The binder, a 92-residue minibinder, covers a mostly helical surface of the sulfur reduction protein DsrE from Verrucomicrobiota. Two target helices supply most of this surface, and strand and loop residues complete its edges. It is largely greasy, but polar groups and acidic side chains are interspersed. Both the structures and the effects described here are computed predictions, and no experiment has confirmed them.

Target sequence, DsrE: MEQEQVPKARKLGILISVAPTHASFHHGLQLAAAALTAKDEVYLYCLDDAVAGVEDQRVQTLRGHGLRLFACAYACQRRKIVPGENALYGGLTLLNDVMSATDRFVSFN

Starting binder sequence: GIEEVMEEIASAKSLSREEYVEYFDYAIEVVKERIASVDDEEDREMLELLLADLIEIKTKFLRDYDEGIIKDPQPRLLLLYIAFSTVEKMIN

Backbone model:
Amino acid sequence: MEQEQVPKARKLGILISVAPTHASFHHGLQLAAAALTAKDEVYLYCLDDAVAGVEDQRVQTLRGHGLRLFACAYACQRRKIVPGENALYGGLTLLNDVMSATDRFVSFN
Amino acid sequence: GIEEVMEEIASAKSLSREEYVEYFDYAIEVVKERIASVDDEEDREMLELLLADLIEIKTKFLRDYDEGIIKDPQPRLLLLYIAFSTVEKMIN
């Protein structure tokens, strides 16, 4: 059996749609952390109430470890959250682009 | 209705190309109907942005689907679910 020298990084997309205090938010971050440890490229998109977690210290720590962070601009506007510089903000098309860029996609709602 | 379609999407395991087209078209139609009925201008603006997004996503998805680029199309159903959920939340 021939083994090619291609350590392909897997690209994992994660959507979280619940508030930072919700257990599913924590579970999504646990998956992100495990995937980053496994050297995967990890893309996290925050939708709905999860946009309040963009600046959550747990999320920003993961961003420091390479997490690619995205958030729904529309959800921020409705919640009167001013987009900062620590995520890429966009709409549903941005989420579609994340899905197109990743090999696997999972959601935590 | 919307609830019925959302249940179908949530339980779907595999869809044909024609079924994807039907769901995207239905989502677009639902958003158009809501734009016509909503009174709040901020809500209407957000729905118009959602409509534009859905049209763009449908076009990109079908192109990529037909070119064989999409290995697993099932996550795209989440985009439809989000669109339907957005419309539903504006009803109060």

In the starting model, helices 3 and 4 of the binder make the contacts. The greasy part of the target site consists of Leu92, Leu95 and Met99 on one helix, Tyr74 on another, and Leu47 and Phe105 on strands. Among these lie the polar residues Thr93, Asn96 and Ser100 and the acids Asp48 and Asp97. Binder Asp53 hydrogen-bonds to Thr93 and to the backbone of Leu92, while binder Lys60 and Lys89 form salt bridges with Asp97 and Asp48. The starting design is the first running best.

### Candidate 1: Met46Trp

The mutation Met46Trp, on binder helix 3, leaves the predicted quality of the interface essentially unchanged, so the running best stays as it is. Met46 rests against target Tyr74. The larger, aromatic Trp46 keeps that contact, reaches target Ala73 and Gln77 as well, and hydrogen-bonds to Gln77. The contacts do not show why these additions bring no predicted gain.

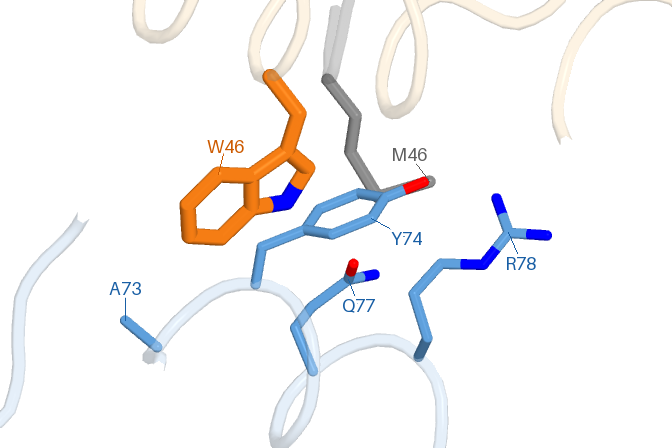
Met46Trp beside target residues Ala73, Tyr74 and Gln77, with the old side chain in gray, the new one in orange and the target in blue. Each close-up shows one of several predicted models, with close polar atoms joined by dashes; a bond that most other predictions lack is treated as absent in the text.

### Candidate 2: Leu50Arg, Asp53Ser, Lys60Ile and Leu79Gln

Together, Leu50Arg, Asp53Ser and Lys60Ile on helix 3 and Leu79Gln on helix 4 are predicted to destabilize the complex severely, and none is carried forward. Before the change, Leu50 touches target Leu92, Asp53 hydrogen-bonds to Thr93 and the Leu92 backbone, Lys60 pairs with Asp97, and Leu79 lies against Leu95, Asn96 and Met99. The model finds no dependable placement for the variant, so its new contacts cannot be read. The set removes two charges that face the target and puts polar groups in two greasy positions, which probably hurts, but the shares cannot be separated.

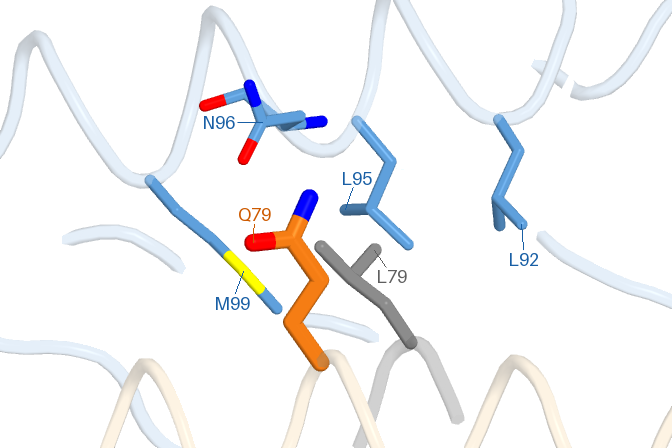
Leu79Gln, laid onto the earlier design's pose, near target residues Leu92, Leu95, Asn96 and Met99.

### Candidate 3: Leu79Ile

With Leu79Ile, on helix 4, the modelled interface improves, and the variant becomes the running best. Leu79 and Ile79 touch the same three target residues, Leu95, Asn96 and Met99. Elsewhere, binder Thr86 loses its contact with target Tyr74. Both side chains are greasy and equal in size, so they differ only in shape, and the listed contacts do not explain the gain.

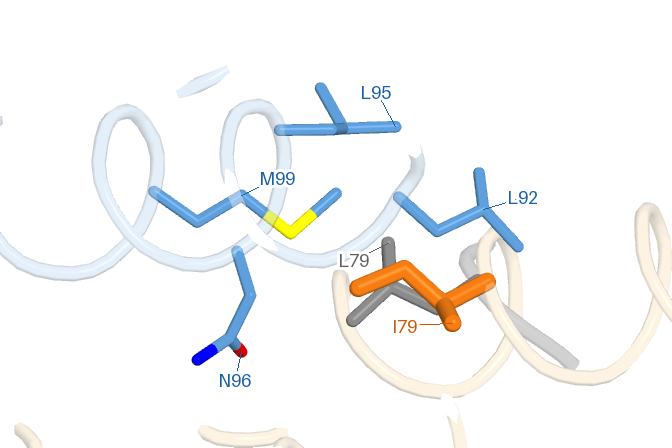
Leu79Ile against target residues Leu95, Asn96 and Met99.

### Candidate 4: Asp53Leu

Asp53Leu, on helix 3, is strongly disfavored by the calculation, and the running best keeps its aspartate. Asp53 hydrogen-bonds to target Thr93 and to the backbone of Leu92. Leu53 can form no such bonds through its side chain, and the model no longer settles on a reliable arrangement. The likely reason is that a greasy group leaves these polar partners unsatisfied.

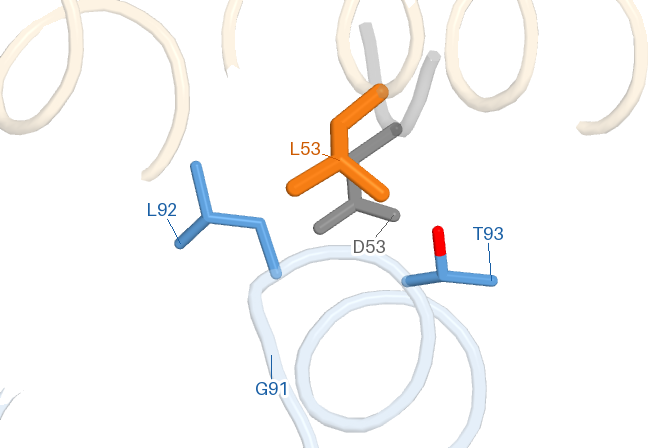
Asp53Leu beside target residues Gly91, Leu92 and Thr93.

### Candidate 5: Asp53Asn, Ile57Ser, Arg76Asn and Ile79Phe

The combination of Asp53Asn and Ile57Ser on helix 3 with Arg76Asn and Ile79Phe on helix 4 is predicted to bind far worse, and the running best is retained. In that design, Asp53 bonds to Thr93 and the Leu92 backbone, while Ile57 touches target Leu92, Thr93 and Asn96. Arg76 hydrogen-bonds to Asn96 and Ser100 and lies on Met99, and Ile79 covers Leu95, Asn96 and Met99. No trustworthy pose replaces these contacts. Asn53 is close to aspartate in size but lacks its charge, which may contribute. With four changes made at once, however, no single one can be blamed.

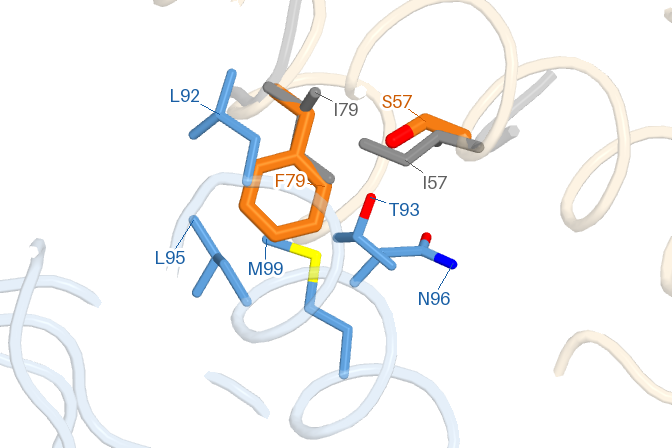
Ile79Phe and Ile57Ser, laid onto the earlier design's pose, near target residues Leu92, Thr93, Leu95, Asn96 and Met99.

### Candidate 6: Asp53Leu, Lys60Ala, Lys71Ile and Arg76Leu

For Asp53Leu and Lys60Ala on helix 3, Lys71Ile in a loop and Arg76Leu on helix 4, the predicted effect is heavily negative, and the running best does not change. Lys60 and Lys71 form salt bridges with target Asp97 and Asp103, and Arg76 hydrogen-bonds to Asn96 and Ser100. The replacements are all uncharged and greasy, and the binding position becomes uncertain. Asp53Leu alone already produces a loss of this order in candidate 4, so the other three mutations cannot be judged here.

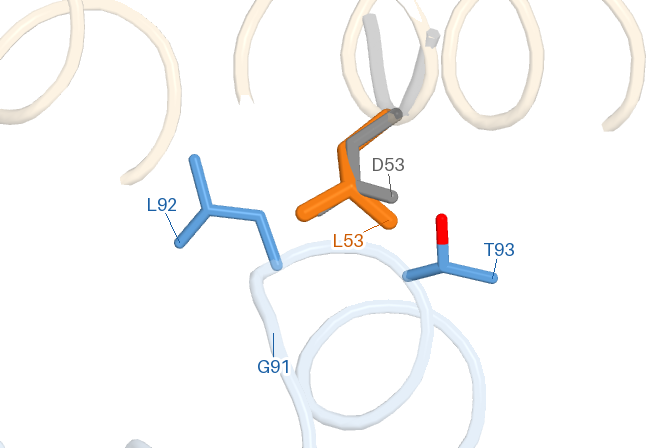
Asp53Leu, laid onto the earlier design's pose, near target residues Gly91, Leu92 and Thr93.

### Candidate 7: Asp43Phe

The modelled interface deteriorates plainly with Asp43Phe, on helix 3, and the mutation is dropped. Neither Asp43 nor Phe43 holds a steady contact with the target, so the contacts do not explain the loss. One possibility is that a large greasy side chain is poorly placed where no target surface covers it.

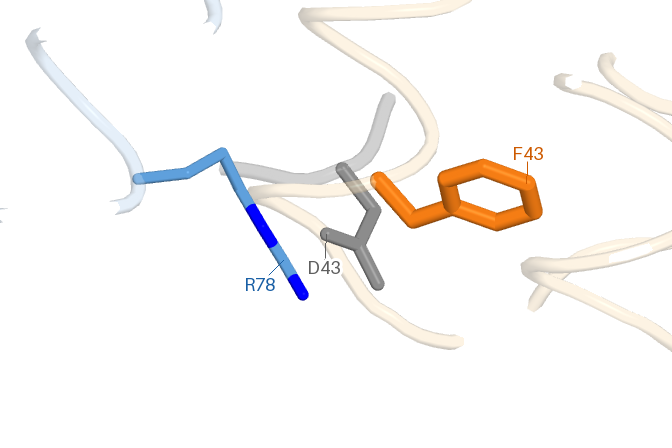
Asp43Phe, with target residue Arg78 drawn for reference.

### Candidate 8: Pro75Val

Pro75Val, on helix 4, is predicted to stabilize the complex by a large margin, and it enters the running best. Pro75 touches target Met99 and Phe105, whereas Val75 keeps only Met99. Other contacts shift too. Binder Met46 reaches Gln77, Leu50 meets Tyr74, and Asp53 gains a hydrogen bond to Tyr74. In exchange, Lys71 loses its salt bridge with Asp103, and Arg76 loses its contacts with Asn96 and Met99. The new contacts around the aromatic Tyr74 may outweigh those lost, though the contact list alone cannot establish this.

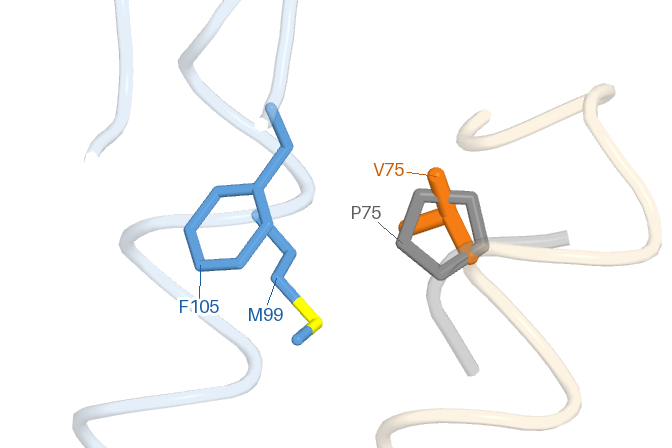
Pro75Val beside target residues Met99 and Phe105.

### Candidate 9: Leu50Ile, Glu56Tyr, Lys60Ile and Ile79Thr

Leu50Ile, Glu56Tyr and Lys60Ile on helix 3, joined by Ile79Thr on helix 4, are predicted to bind much worse as a group, and the running best remains in place. Ile50 still meets target Tyr74, and Tyr56 still meets Thr93. The visible losses lie elsewhere. Lys60 gives up its salt bridge with Asp97 and its contact with Thr93, leaving Ile60 with only a faint touch on Asn96. Thr79 makes weak contact with Asn96 and Met99, and Asp53 loses a backbone hydrogen bond to Thr93. The missing positive charge opposite Asp97 is a plausible contributor, but the four effects remain entangled.

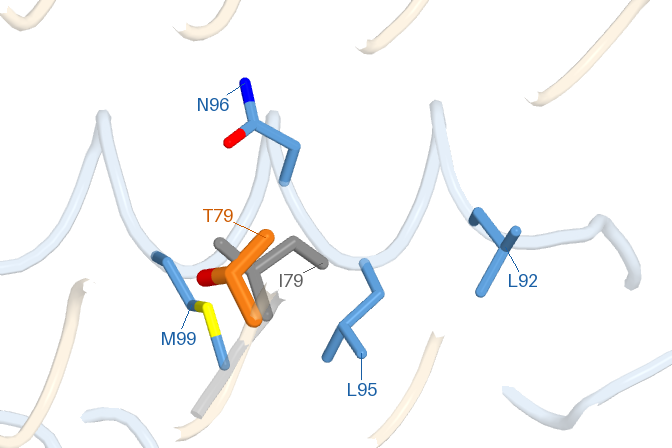
Ile79Thr near target residues Leu92, Leu95, Asn96 and Met99.

### Candidate 10: Leu50Arg

Leu50Arg, on helix 3, carries a strongly negative predicted effect by itself, and the running best keeps leucine. Leu50 lies against target Tyr74, and the model gives no reliable position for the variant. A plausible reason is that a long, charged side chain suits this greasy spot poorly. The mutation also appears in candidate 2, and here it is shown to be very damaging without the other changes.

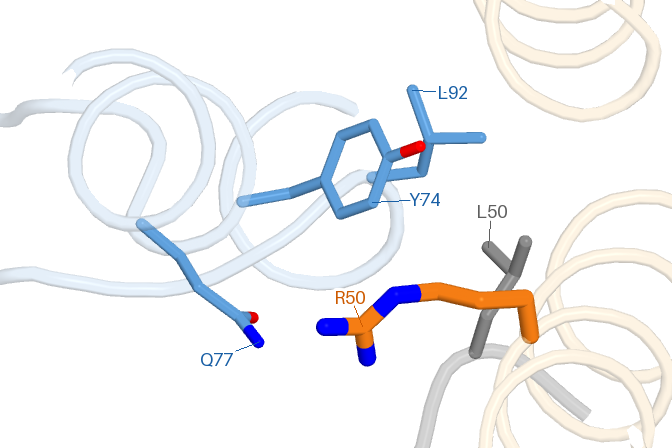
Leu50Arg near target residues Tyr74, Gln77 and Leu92.

### Candidate 11: Leu49Ile, Ile57Ala, Asp64Asn and Ile79Phe

Leu49Ile, Ile57Ala and Asp64Asn on helix 3, with Ile79Phe on helix 4, are favored by the calculation as a set, and all four join the running best. Residue 49 grazes target Tyr74 before and after. Ala57 keeps Leu92, loses Asn96 and gains a backbone hydrogen bond to Thr93. Asn64 retains the hydrogen bond to Ser100 but not the one to Asn96. Phe79 expands the Met99 contact to include Leu92, Leu95 and Asn96. Val75 regains Phe105, while Leu54 loses Leu92. The larger aromatic surface at position 79 probably helps, yet the gain belongs to the set. Ile79Phe is also present in candidate 5, in different company and with the opposite result.

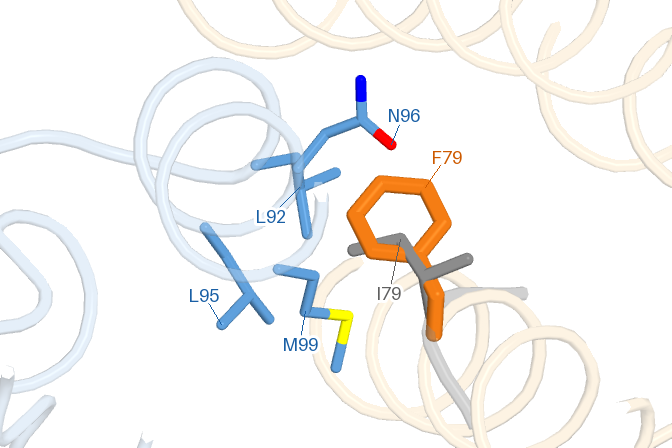
Ile79Phe against target residues Leu92, Leu95, Asn96 and Met99.

### Candidate 12: Ile82Thr

Ile82Thr, on helix 4, makes practically no predicted difference, and the running best retains isoleucine. Both side chains touch target Leu47 and Leu95, and binder Leu78 gains a contact with Ser107. Threonine is more polar but still carries a greasy methyl group, which may be enough for this position.

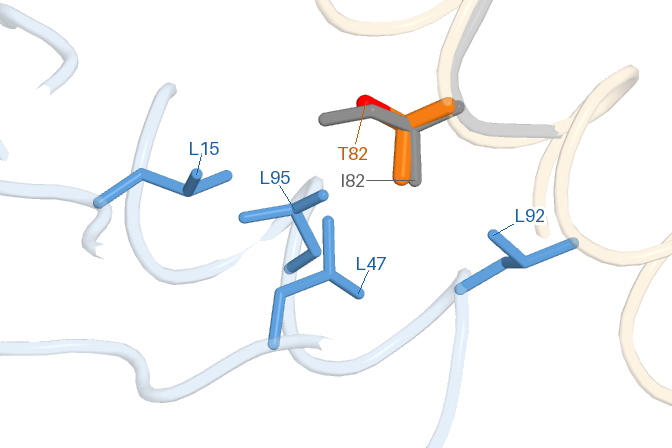
Ile82Thr near target residues Leu15, Leu47, Leu92 and Leu95.

### Candidate 13: Leu50Asn, Asp53Glu, Glu56Gln and Phe79Trp

With Leu50Asn, Asp53Glu and Glu56Gln on helix 3 and Phe79Trp on helix 4, the complex is predicted to be far less stable, and the running best is kept. Asn50 only grazes target Tyr74. Asp53 previously bonds to Tyr74, Thr93 and the Leu92 backbone, and Glu53 holds only the last of these. Gln56 still touches Thr93. Trp79 keeps every contact of Phe79 and adds a hydrogen bond to the Leu92 backbone. Ala57 loses its contacts with Leu92 and Thr93, and Lys60 loses its contact with Thr93. Glutamate preserves the charge but is longer, so size may matter at position 53, although the combination prevents a firm conclusion.

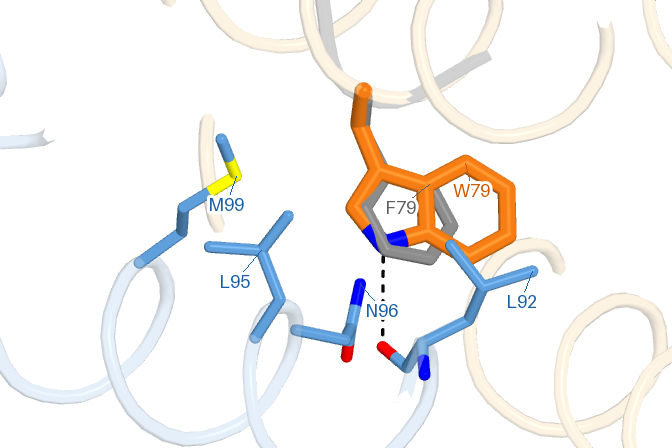
Phe79Trp against target residues Leu92, Leu95, Asn96 and Met99.

### Candidate 14: Asp53Ser

Asp53Ser, on helix 3, is predicted to destabilize the complex greatly, and aspartate stays in the running best. The hydrogen bonds of Asp53 to Tyr74, Thr93 and the Leu92 backbone disappear, and Ser53 retains only faint contact with those residues. Ala57 also loses Leu92 and Thr93, and Lys60 loses Thr93. Serine is smaller and uncharged, so it probably cannot replace the lost interactions.

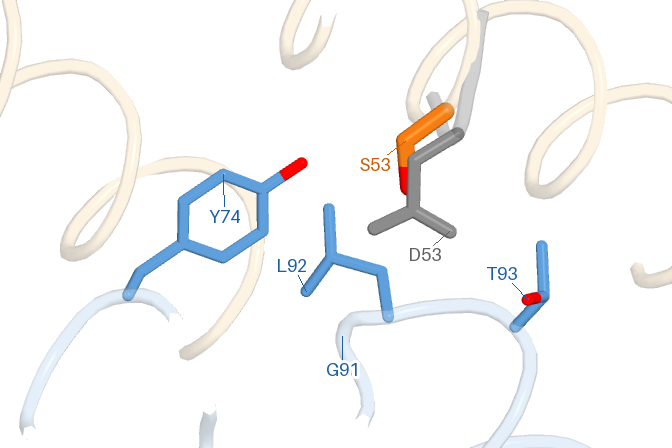
Asp53Ser beside target residues Tyr74, Gly91, Leu92 and Thr93.

### Candidate 15: Asp53Gln

The calculation also strongly disfavors Asp53Gln, at the same helix 3 position, and the running best is unaltered. Gln53 still hydrogen-bonds to target Thr93 and to the backbones of Leu92 and Thr93, but its contacts with Tyr74 and Gly91 are gone. Met46 gains Tyr74, while Ala57 loses its backbone hydrogen bond to Thr93 and Lys60 its contact with Thr93. Glutamine is longer than aspartate and has no charge, and either difference could underlie the loss.

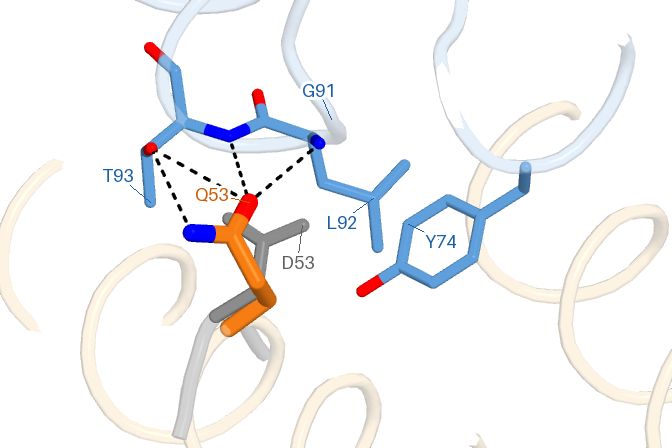
Asp53Gln beside target residues Tyr74, Gly91, Leu92 and Thr93.

### Candidate 16: Ala57Ser

Ala57Ser, on helix 3, is predicted to be nearly neutral, and the running best keeps alanine. Ser57 still touches target Leu92 but loses the backbone hydrogen bond to Thr93, while binder Leu54 regains Leu92. Alanine and serine are both small, which fits the even result.

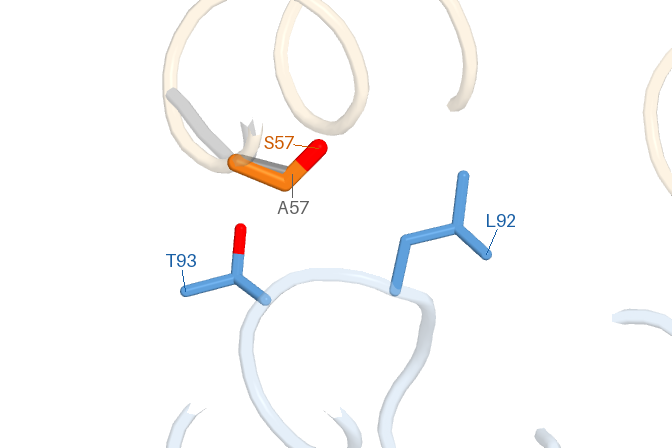
Ala57Ser near target residues Leu92 and Thr93.

### Candidate 17: Glu56Leu, Ala83Arg, Lys89Arg and Met90Leu

Glu56Leu on helix 3 and Ala83Arg, Lys89Arg and Met90Leu on helix 4 give a much poorer predicted interface together, and none is adopted. Glu56 touches target Thr93, Ala83 meets Leu92, and Met90 lies on Tyr74 and Arg78. Lys89 pairs with Asp48 and also contacts Arg78. The variant has no dependable pose from which to read new contacts. Placing a large, charged arginine where small Ala83 meets a leucine is one possible cause, but nothing here isolates it.

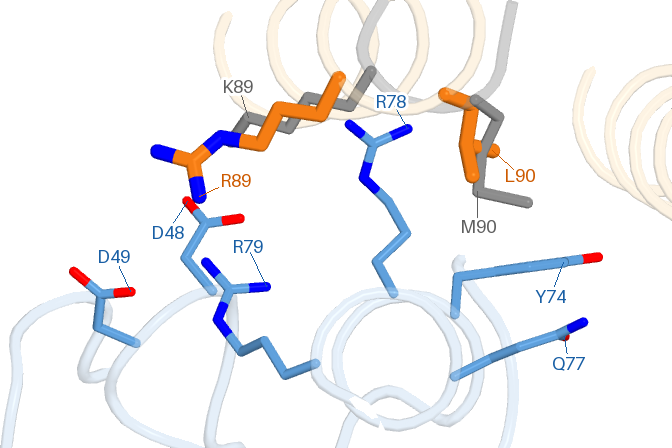
Lys89Arg and Met90Leu near target residues Asp48, Tyr74, Arg78 and Arg79.

### Candidate 18: Lys89Arg

Lys89Arg, on helix 4, barely shifts the prediction when made alone, and the running best keeps lysine. Arg89 preserves the salt bridge with target Asp48, the backbone hydrogen bond to Arg78 and the contact with that residue. It also comes near the like-charged Arg79. The shared positive charge probably accounts for the similar result. This mutation alone therefore does not reproduce the loss in candidate 17.

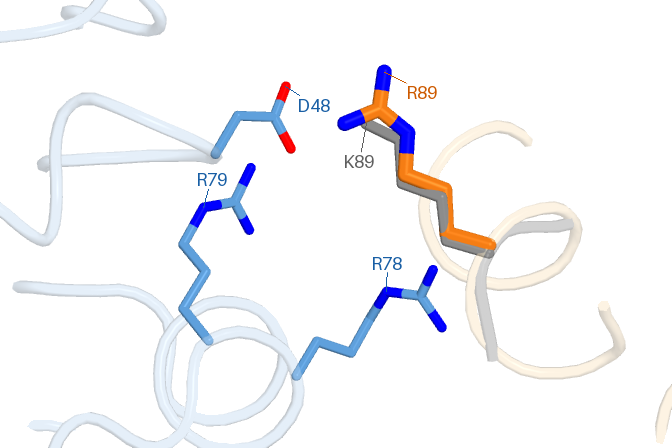
Lys89Arg near target residues Asp48, Arg78 and Arg79.

### Candidate 19: Thr86Ile

Thr86Ile, on helix 4, has no appreciable predicted effect, and threonine remains. Thr86 touches target Tyr74, and the greasier Ile86 adds Leu47 and Leu92. Ala57 loses its backbone hydrogen bond to Thr93. That loss may offset the added contacts, although the same bond disappears without predicted harm in candidate 16.

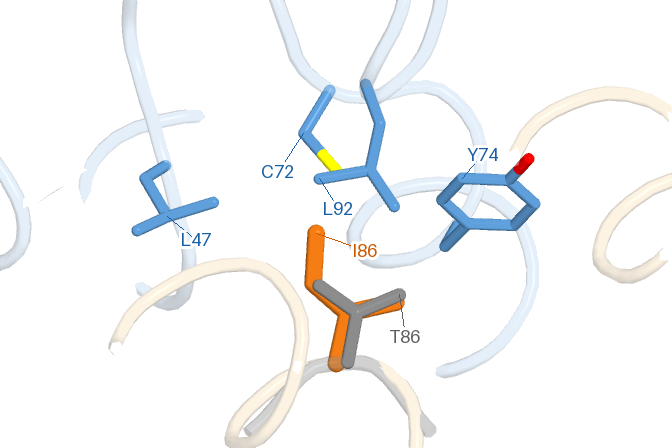
Thr86Ile near target residues Leu47, Tyr74 and Leu92.

### The final design and what the target favors

The overall best is the design from candidate 11, predicted to bind far better than the starting design. It carries Leu49Ile, Ile57Ala, Asp64Asn, Pro75Val and, relative to the start, Leu79Phe.

Final binder sequence: GIEEVMEEIASAKSLSREEYVEYFDYAIEVVKERIASVDDEEDREMLEILLADLIEAKTKFLRNYDEGIIKDPQVRLLFLYIAFSTVEKMIN

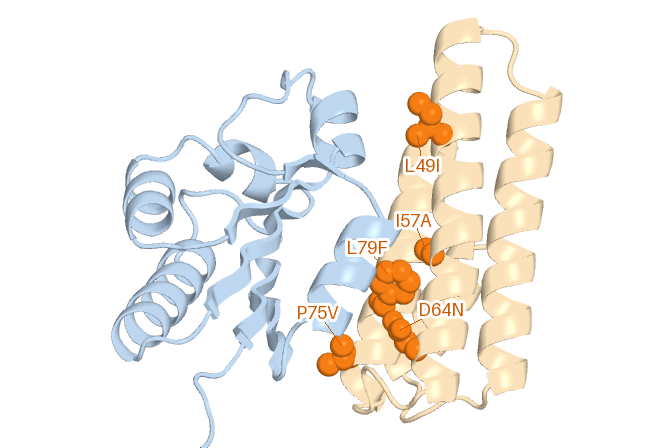
The whole final complex, with the target in pale blue, the binder in pale orange and the side chains that differ from the start as orange spheres.

The predictions favor a binder that places one aspartate among Tyr74, Leu92 and Thr93 of the target. At binder position 53, leucine, serine and glutamine each cause a large predicted loss alone. Asparagine and glutamate appear only in failed combinations, so their own effects remain open.

Around that aspartate, the site favors greasy side chains. Position 50, facing Tyr74, is best kept as leucine, since arginine alone is very unfavorable. Position 79, facing Leu92, Leu95, Asn96 and Met99, favors isoleucine over leucine. Phenylalanine there belongs to the best set but also to a failed one, while glutamine, threonine and tryptophan occur only in failed sets. At position 75, near Met99 and Phe105, valine is strongly preferred to proline.

At the edges, positive charge suits the target's acids. Lysine and arginine serve equally at position 89, opposite Asp48. Lys60, opposite Asp97, is worth keeping, though its removal is never tested alone.

Other positions are more forgiving. Tryptophan at 46, serine at 57, threonine at 82 and isoleucine at 86 change little, and the first and last show that extra contacts need not improve the prediction. Phenylalanine at position 43, which has no steady target contact, is better avoided.